Target, a ribbon-helix-helix domain-containing protein from Alphaproteobacteria: MMCRILTRREHDRFLKVTRSIRIAGHSTSIRLEAAFWETLDDMATVEGVPRARLIEQLHYEAVERHGVATSLASMLRTVCLLYQQEKIRAAPSTAEAGLIRN

Starting design, a 78-residue minibinder: SEIEDQVIDILKLTIGFFSDVLSGLKNGDEEGALPEDMVEIVYEAKIEAAEPYLENEDIRELVKELEYYYNELMKAYQ

In silico complex, binder last:
Amino acid sequence: MMCRILTRREHDRFLKVTRSIRIAGHSTSIRLEAAFWETLDDMATVEGVPRARLIEQLHYEAVERHGVATSLASMLRTVCLLYQQEKIRAAPSTAEAGLIRN
Amino acid sequence: SEIEDQVIDILKLTIGFFSDVLSGLKNGDEEGALPEDMVEIVYEAKIEAAEPYLENEDIRELVKELEYYYNELMKAYQ
Repeated sequence: MMCRILTRREHDRFLKVTRSIRIAGHSTSIRLEAAFWETLDDMATVEGVPRARLIEQLHYEAVERHGVATSLASMLRTVCLLYQQEKIRAAPSTAEAGLIRN
Repeated sequence: SEIEDQVIDILKLTIGFFSDVLSGLKNGDEEGALPEDMVEIVYEAKIEAAEPYLENEDIRELVKELEYYYNELMKAYQ
């Protein structure tokens, strides 16, 4: 049995990964921990959009809502951290999952 | 438990993030361009997520470490 959890925790999850994406017509380099790229992929799947479109949407929403010039990478890590917590709250255990109705 | 492992993982990621923001604020780097209220929102959210699991020694230690970085960040914003 492959121990995917240990692999993620020991080396891959915290490794900084730089990816280039297009934001507002500009090529932008974004450096995030691998765990945050995984979180962005999950969010994009849930939203039904490509990751680049998700990041662009988050950028514009953050600028509009907070009215500040922020580091895109730092803002994305903020959003990912808040998203991860909402996932835990929504279905953290079997007992909690049993309380969720359709 | 799986939930406690997820909380541990999130706390470690948050500590690393706060450490990077703190370094950015001290050095004037781009990573420090994050509003104080976003740091406060993240910190409060993580304390809330960790609260039910404080019997776990690893989580308790990580919460103490997160609090240290949060306090340093609040000083740096002053």

The site spans a helical stretch of the target from S74 to R89, the nearby H66, T70 and S71, and a patch around R13, F14, K16, E33, A35 and F36. The binder meets it with two helices and their connecting loop. All structures and binding effects here are computational predictions, not measurements. Substitutions always refer to the binder, and each trial is made on, and compared with, the current lead, initially the starting design.

Trial 1. F17, in the binder's first helix, packs against target S74, R77, T78 and L81, while K46, in the second, hydrogen-bonds to L81 and Q85. What does F17N/K46Y do?

Prediction: It underperforms badly in silico. Y46 keeps the L81 hydrogen bond, but N17 loses target S74 and T78, and binder D20 loses its salt bridge to R77. A small polar amide probably cannot replace the ring's broad surface.

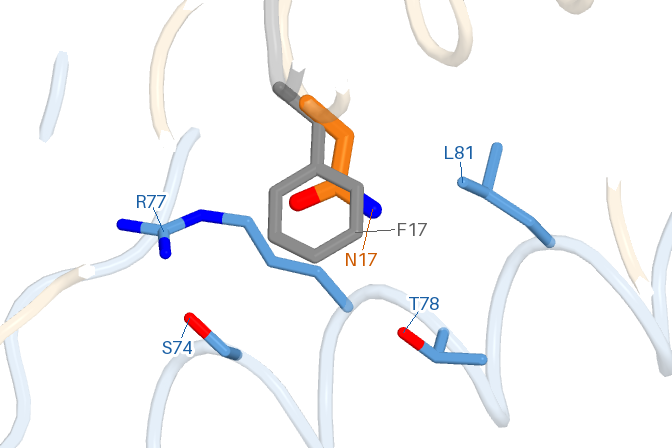
F17N near target S74, R77, T78 and L81, with the old side chain gray, the new orange and target residues blue. These views use one predicted model apiece and draw its polar contacts as dashes; only those that persist from model to model count as bonds in the text.

Trial 2. Binder L13, in the first helix, sits against target F14, A35 and F36; loop residue E30 grazes S71; and second-helix M38 rests on H66 and T78. How does L13V/E30A/M38D fare?

Prediction: It is computed to be strongly unfavorable, with no reliable binding arrangement. Shortening leucine and replacing methionine with a charge could both weaken nonpolar packing.

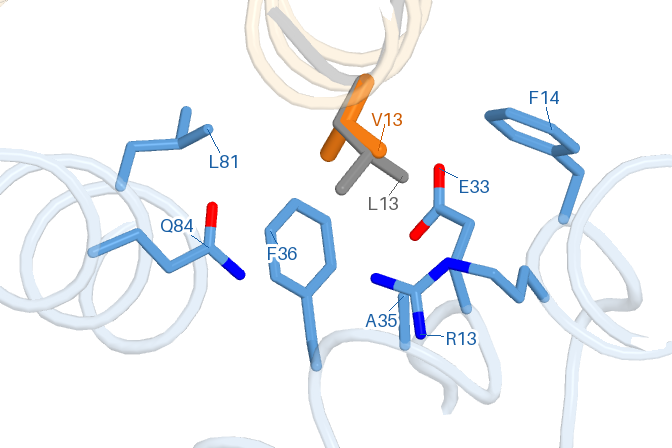
L13V overlaid on the earlier pose, near target F14, A35 and F36.

Trial 3. In the binder, first-helix I10 contacts target Q84 and I88, L13 occupies the F36 patch, and second-helix E48 brushes Q85 and R89. What follows from I10Y/L13F/E48Q?

Prediction: The variant falls far behind in silico. Y10 keeps its partners, Q48 has no steady one, and F13 adds target R13 and L81. The binder shifts, however, losing its K12 and T14 contacts, perhaps to accommodate the bulkier rings.

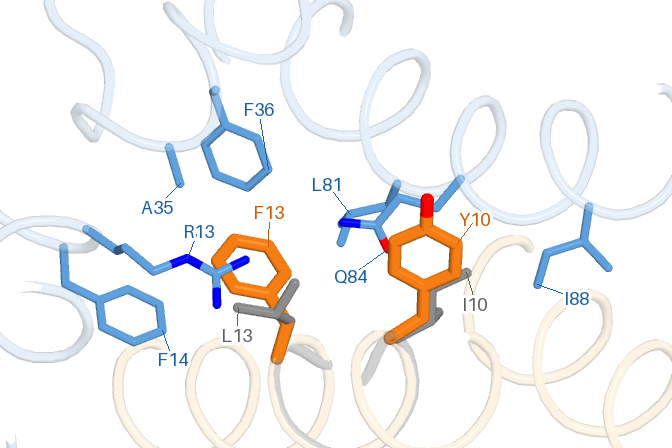
L13F and I10Y near target F14, F36, Q84 and I88, with the old binder overlaid on the new pose.

Trial 4. Binder L13 lies on target F14, A35 and F36, loop residue E31 skims S71 and S74, and M38 meets H66 and T78. What about L13Y/E31I/M38I?

Prediction: The computed effect is very unfavorable. I38 keeps methionine's partners, I31 makes no lasting contact, and Y13 hydrogen-bonds to the backbone of target R13. Binder T14 leaves L81, hinting that tyrosine fits poorly despite its new bond.

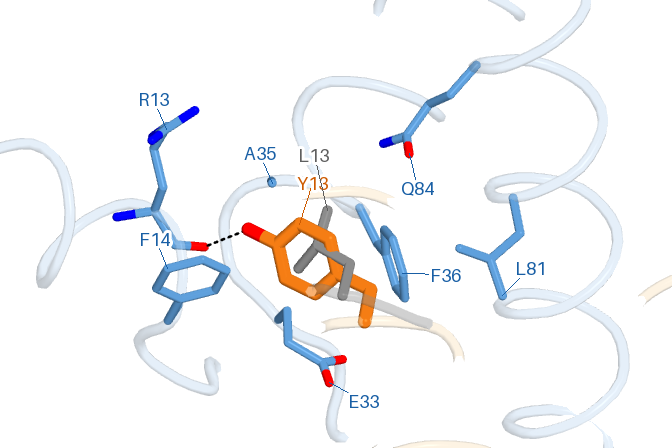
L13Y near target R13, F14, E33, A35 and F36.

Trial 5. On the binder's first helix, T14 touches target L81 and D20 forms salt bridges with K16 and R77, while loop residue E31 lies near S71. What is expected of T14F/D20Q/E31Y?

Prediction: It underperforms severely in silico and has no dependable placement. Phenylalanine may crowd L81, and neutral glutamine cannot form salt bridges, but neither cause is isolated.

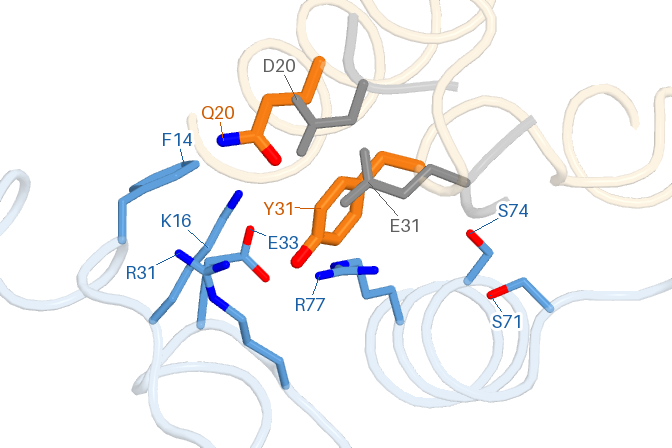
E31Y and D20Q near target K16, E33, S71, S74 and R77.

Trial 6. Binder I10, T14 and M38 contact target Q84 and I88, L81, and H66 and T78, respectively. How does I10M/T14I/M38R compare?

Prediction: It is computed to be highly unfavorable, and the complex is too uncertain to read contacts from. Arginine's charge may suit methionine's packing site poorly, or isoleucine may crowd L81.

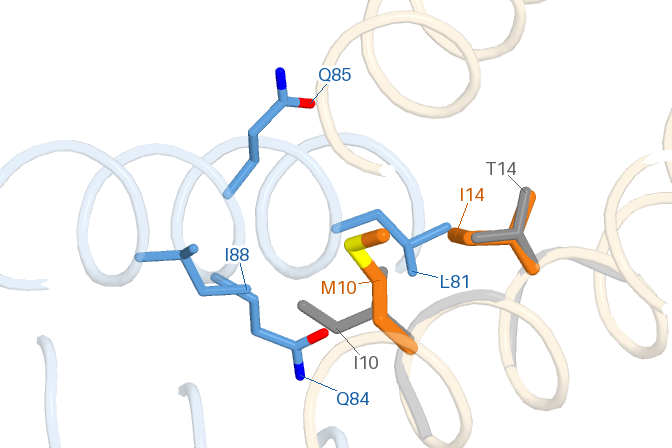
I10M and T14I overlaid on the earlier pose, near target L81, Q84 and I88.

Trial 7. G32, in the binder's loop, has no consistent target partner, and A49, in the second helix, touches Q85. What does G32L/A49L do?

Prediction: It outperforms the current lead in silico and replaces it, so both substitutions carry forward. The L32 backbone hydrogen-bonds to target S74, L49 reaches I88 as well as Q85, and binder L13 gains E33. Replacing flexible glycine may steady the loop while the longer side chain at 49 adds nonpolar packing, though their shares are unknown.

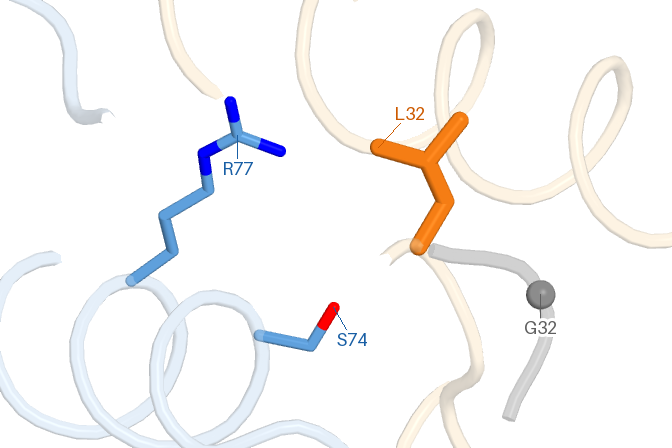
G32L near target S74 and R77, with the old binder overlaid on the new pose.

Trial 8. Binder I10 packs against target Q84 and I88, D20 pairs with K16 and R77, and the backbone of second-helix A45 hydrogen-bonds to Q85. What comes of I10T/D20E/A45S?

Prediction: The computed effect is roughly neutral, and the current lead stays. T10 gives up I88 but hydrogen-bonds to Q84, E20 keeps both salt bridges, and S45 keeps the backbone bond. Charge seems to matter more than exact length at position 20.

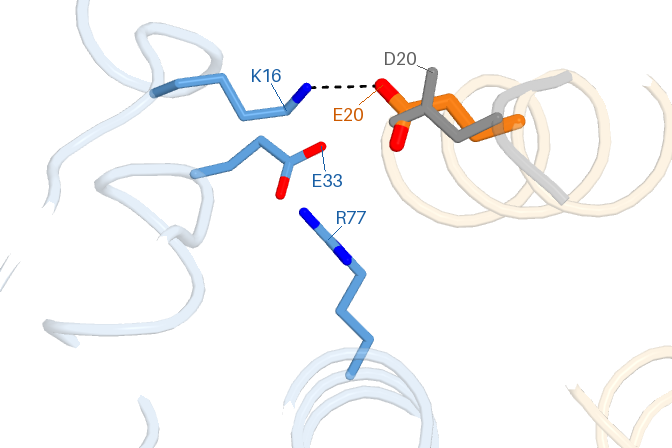
D20E near target K16, E33 and R77.

Trial 9. Binder L13 covers target F14, E33, A35 and F36, F17 spans S74 to L81, and E31 has a backbone hydrogen bond with S71. How does L13V/F17L/E31R perform?

Prediction: It trails by a wide margin in silico. R31 keeps the bond, but V13 touches only target F36 and L81, and L17 only L81. Being hydrophobic is apparently not enough when the side chains are smaller.

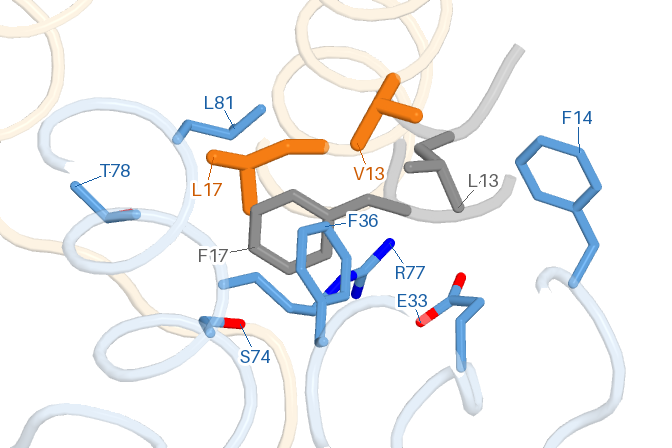
L13V and F17L near target F14, F36, R77, T78 and L81.

Trial 10. Binder F17 lies across target S74, R77, T78 and L81, and loop residue L34 leans on S74. What happens with F17M/L34V?

Prediction: The pair is computed to be strongly unfavorable. M17 keeps all but S74, V34 only grazes the target, and binder A33 loses its backbone hydrogen bond to S74. Loosening the hold around this serine is a plausible cause.

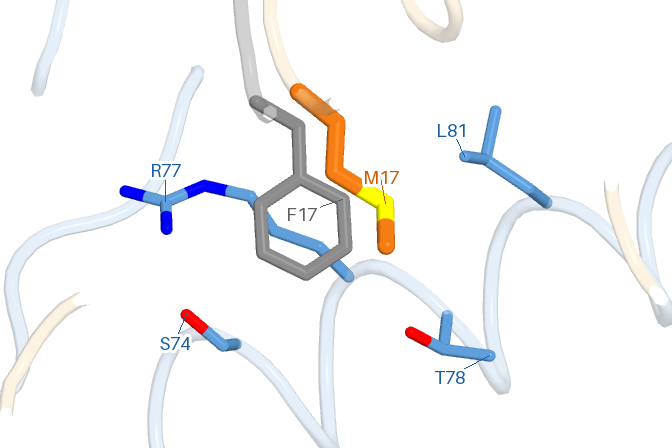
F17M near target S74, R77, T78 and L81.

Trial 11. First-helix D9 forms a salt bridge with target R13, binder L13 sits by A35 and F36, and A45 hydrogen-bonds to Q85. What is the effect of D9E/L13R/A45V?

Prediction: It underperforms heavily in silico, with no trustworthy bound structure. Glutamate preserves the charge at position 9, so the likelier problem is a long, charged arginine in a mostly nonpolar patch, although valine may contribute.

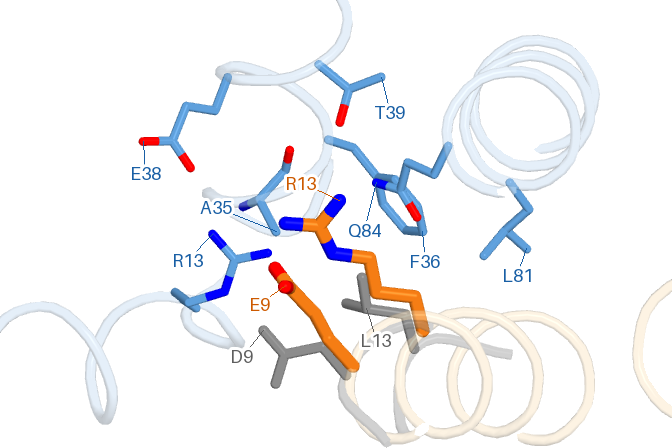
L13R and D9E overlaid on the earlier pose, near target R13, A35 and F36.

Trial 12. Binder E31 has a backbone hydrogen bond with target S71, and E48 only skims R89. How does E31H/E48Y fare?

Prediction: It is computed to be unfavorable. H31 still bonds to S71 and Y48 packs against R89, but the binder shifts. Its A33 and L34 leave target S74, and Q6 leaves I88, losses that may outweigh the new contacts L34 makes with H66 and T70.

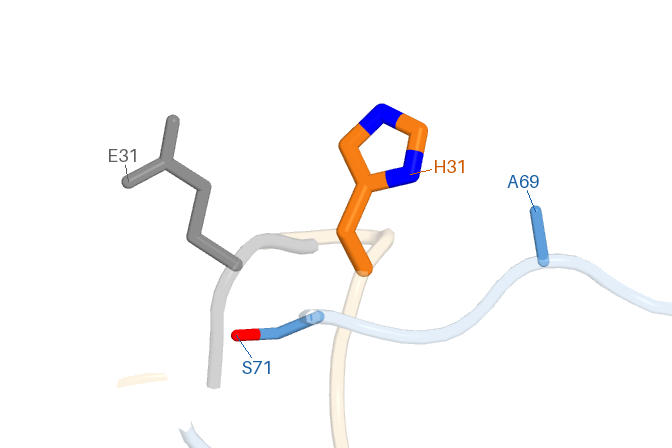
E31H near target A69 and S71, with the old binder overlaid on the new pose.

Trial 13. Binder L13 and F17 cover the target's F36 patch and S74 to L81 stretch, while K46 hydrogen-bonds to L81 and Q85. What does L13A/F17T/K46L do?

Prediction: The computed result is very unfavorable. L46 packs against Q85, but A13 and T17 hardly reach the target, and binder D20 loses both salt bridges. Shrinking both large side chains probably hollows out the interface.

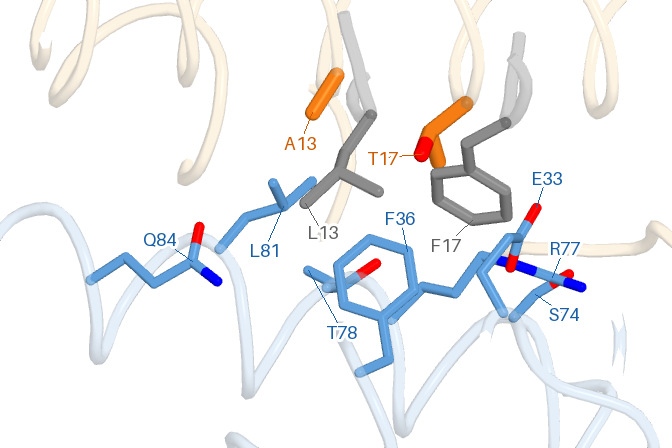
L13A and F17T near target F36, S74, R77, T78 and L81.

Trial 14. Binder I10 rests on target Q84 and I88, and E31 has its backbone bond with S71. What follows from I10G/E31N?

Prediction: It roughly ties in silico, leaving the current lead in place. G10 has almost no contact, N31 keeps the bond, and binder I41 and A45 gain packing against L82 and Q85. Isoleucine appears dispensable, perhaps because the second helix compensates.

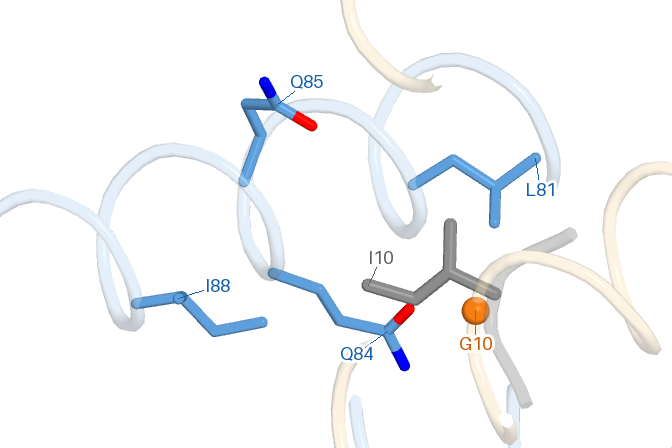
I10G near target L81, Q84, Q85 and I88.

Trial 15. Binder L13 contacts target F14, E33, A35 and F36, and L49 contacts Q85 and I88. How does L13W/L49H compare?

Prediction: It underperforms by a large margin in silico. W13 keeps those partners and adds target R13, but binder T14 leaves L81 and H49 misses I88. Tryptophan may be too bulky, and histidine too polar.

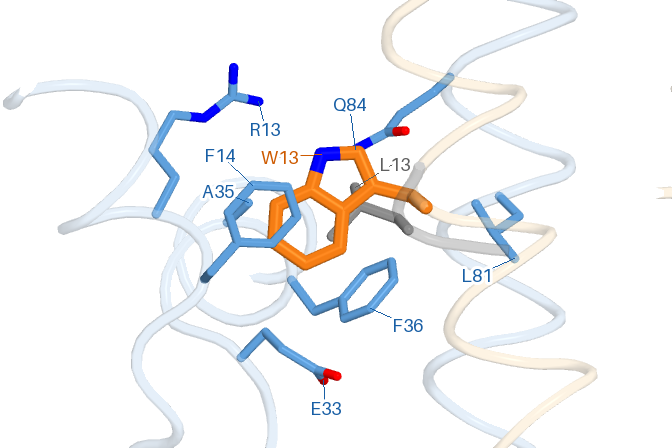
L13W near target R13, F14, E33, A35 and F36.

Trial 16. Binder D20 pairs with target K16 and R77, M38 touches T78, and K46 hydrogen-bonds to L81 and Q85. What about D20H/M38A/K46P?

Prediction: This combination is computed to be highly unfavorable. H20 trades salt bridges for hydrogen bonds to K16 and E33, A38 loses steady contact, and P46 just brushes Q85. Proline may also distort the helix, as binder A45 loses its backbone bond to Q85.

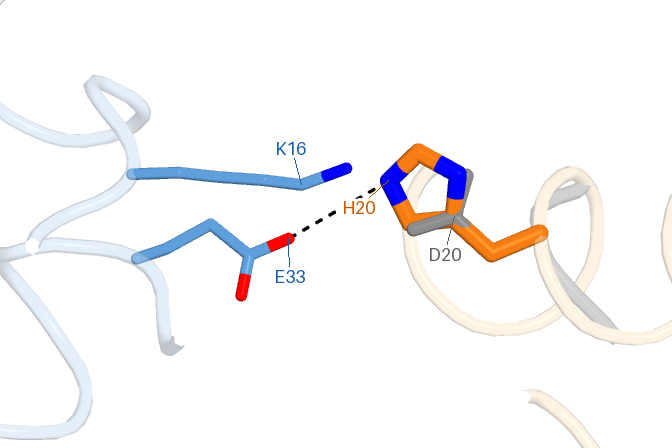
D20H near target K16 and E33, with the old binder overlaid on the new pose.

Trial 17. Binder D9 pairs with target R13, I10 touches Q84 and I88, and K46 packs against L81 and hydrogen-bonds to it and Q85. What is expected of D9E/I10V/K46M?

Prediction: It outperforms in silico and becomes the current lead. E9 keeps the salt bridge and adds packing on target R13 and F14, V10 retains Q84, and M46 packs against L81 and Q85. Binder I41 and A45 gain packing on L82 and Q85. Added nonpolar contact may outweigh lysine's lost hydrogen bonds, but no single substitution can be credited.

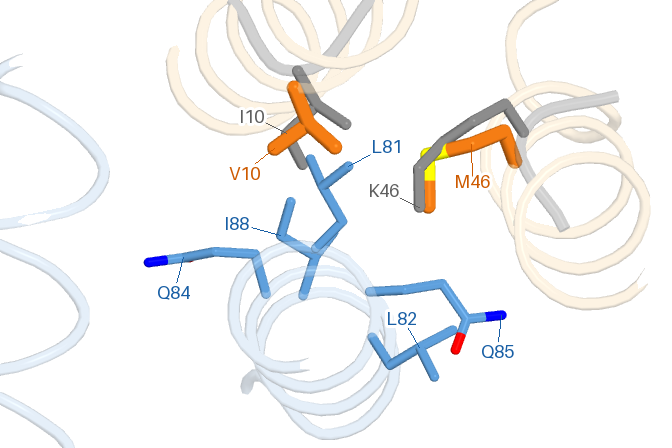
K46M and I10V near target L81, L82, Q84, Q85 and I88.

The best design carries D9E/I10V/G32L/K46M/A49L and far outperforms the starting design in silico, with a confidently modelled interface.

Final design: SEIEDQVIEVLKLTIGFFSDVLSGLKNGDEELALPEDMVEIVYEAMIELAEPYLENEDIRELVKELEYYYNELMKAYQ

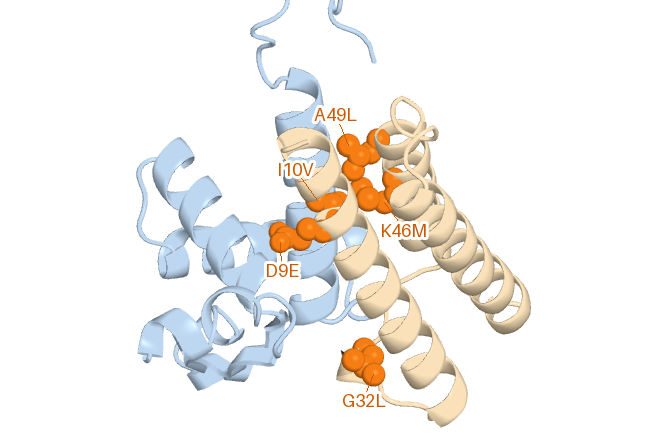
The final complex, with the target pale blue, the binder pale orange and side chains that differ from the start as orange spheres.

The predictions favor a binder anchored by leucine at 13, against target F14, A35 and F36, and phenylalanine at 17, across S74, R77, T78 and L81. Every variant replacing either, whether with something smaller, larger or more polar, fares much worse, as do those replacing binder T14 or M38. Each includes other substitutions, so individual blame remains an inference.

Around this core, the predictions favor acidic side chains at binder positions 9 and 20, facing target R13 and the K16/R77 pair, and nonpolar ones at 46 and 49, against L81, Q85 and I88. They also favor a loop with leucine at 32 and 34 that stays hydrogen-bonded to target S71 and S74. Position 10 tolerates smaller residues. They argue against extra bulk or charge at 13, shrinking 17, removing the charge at 20 and placing proline in the second helix.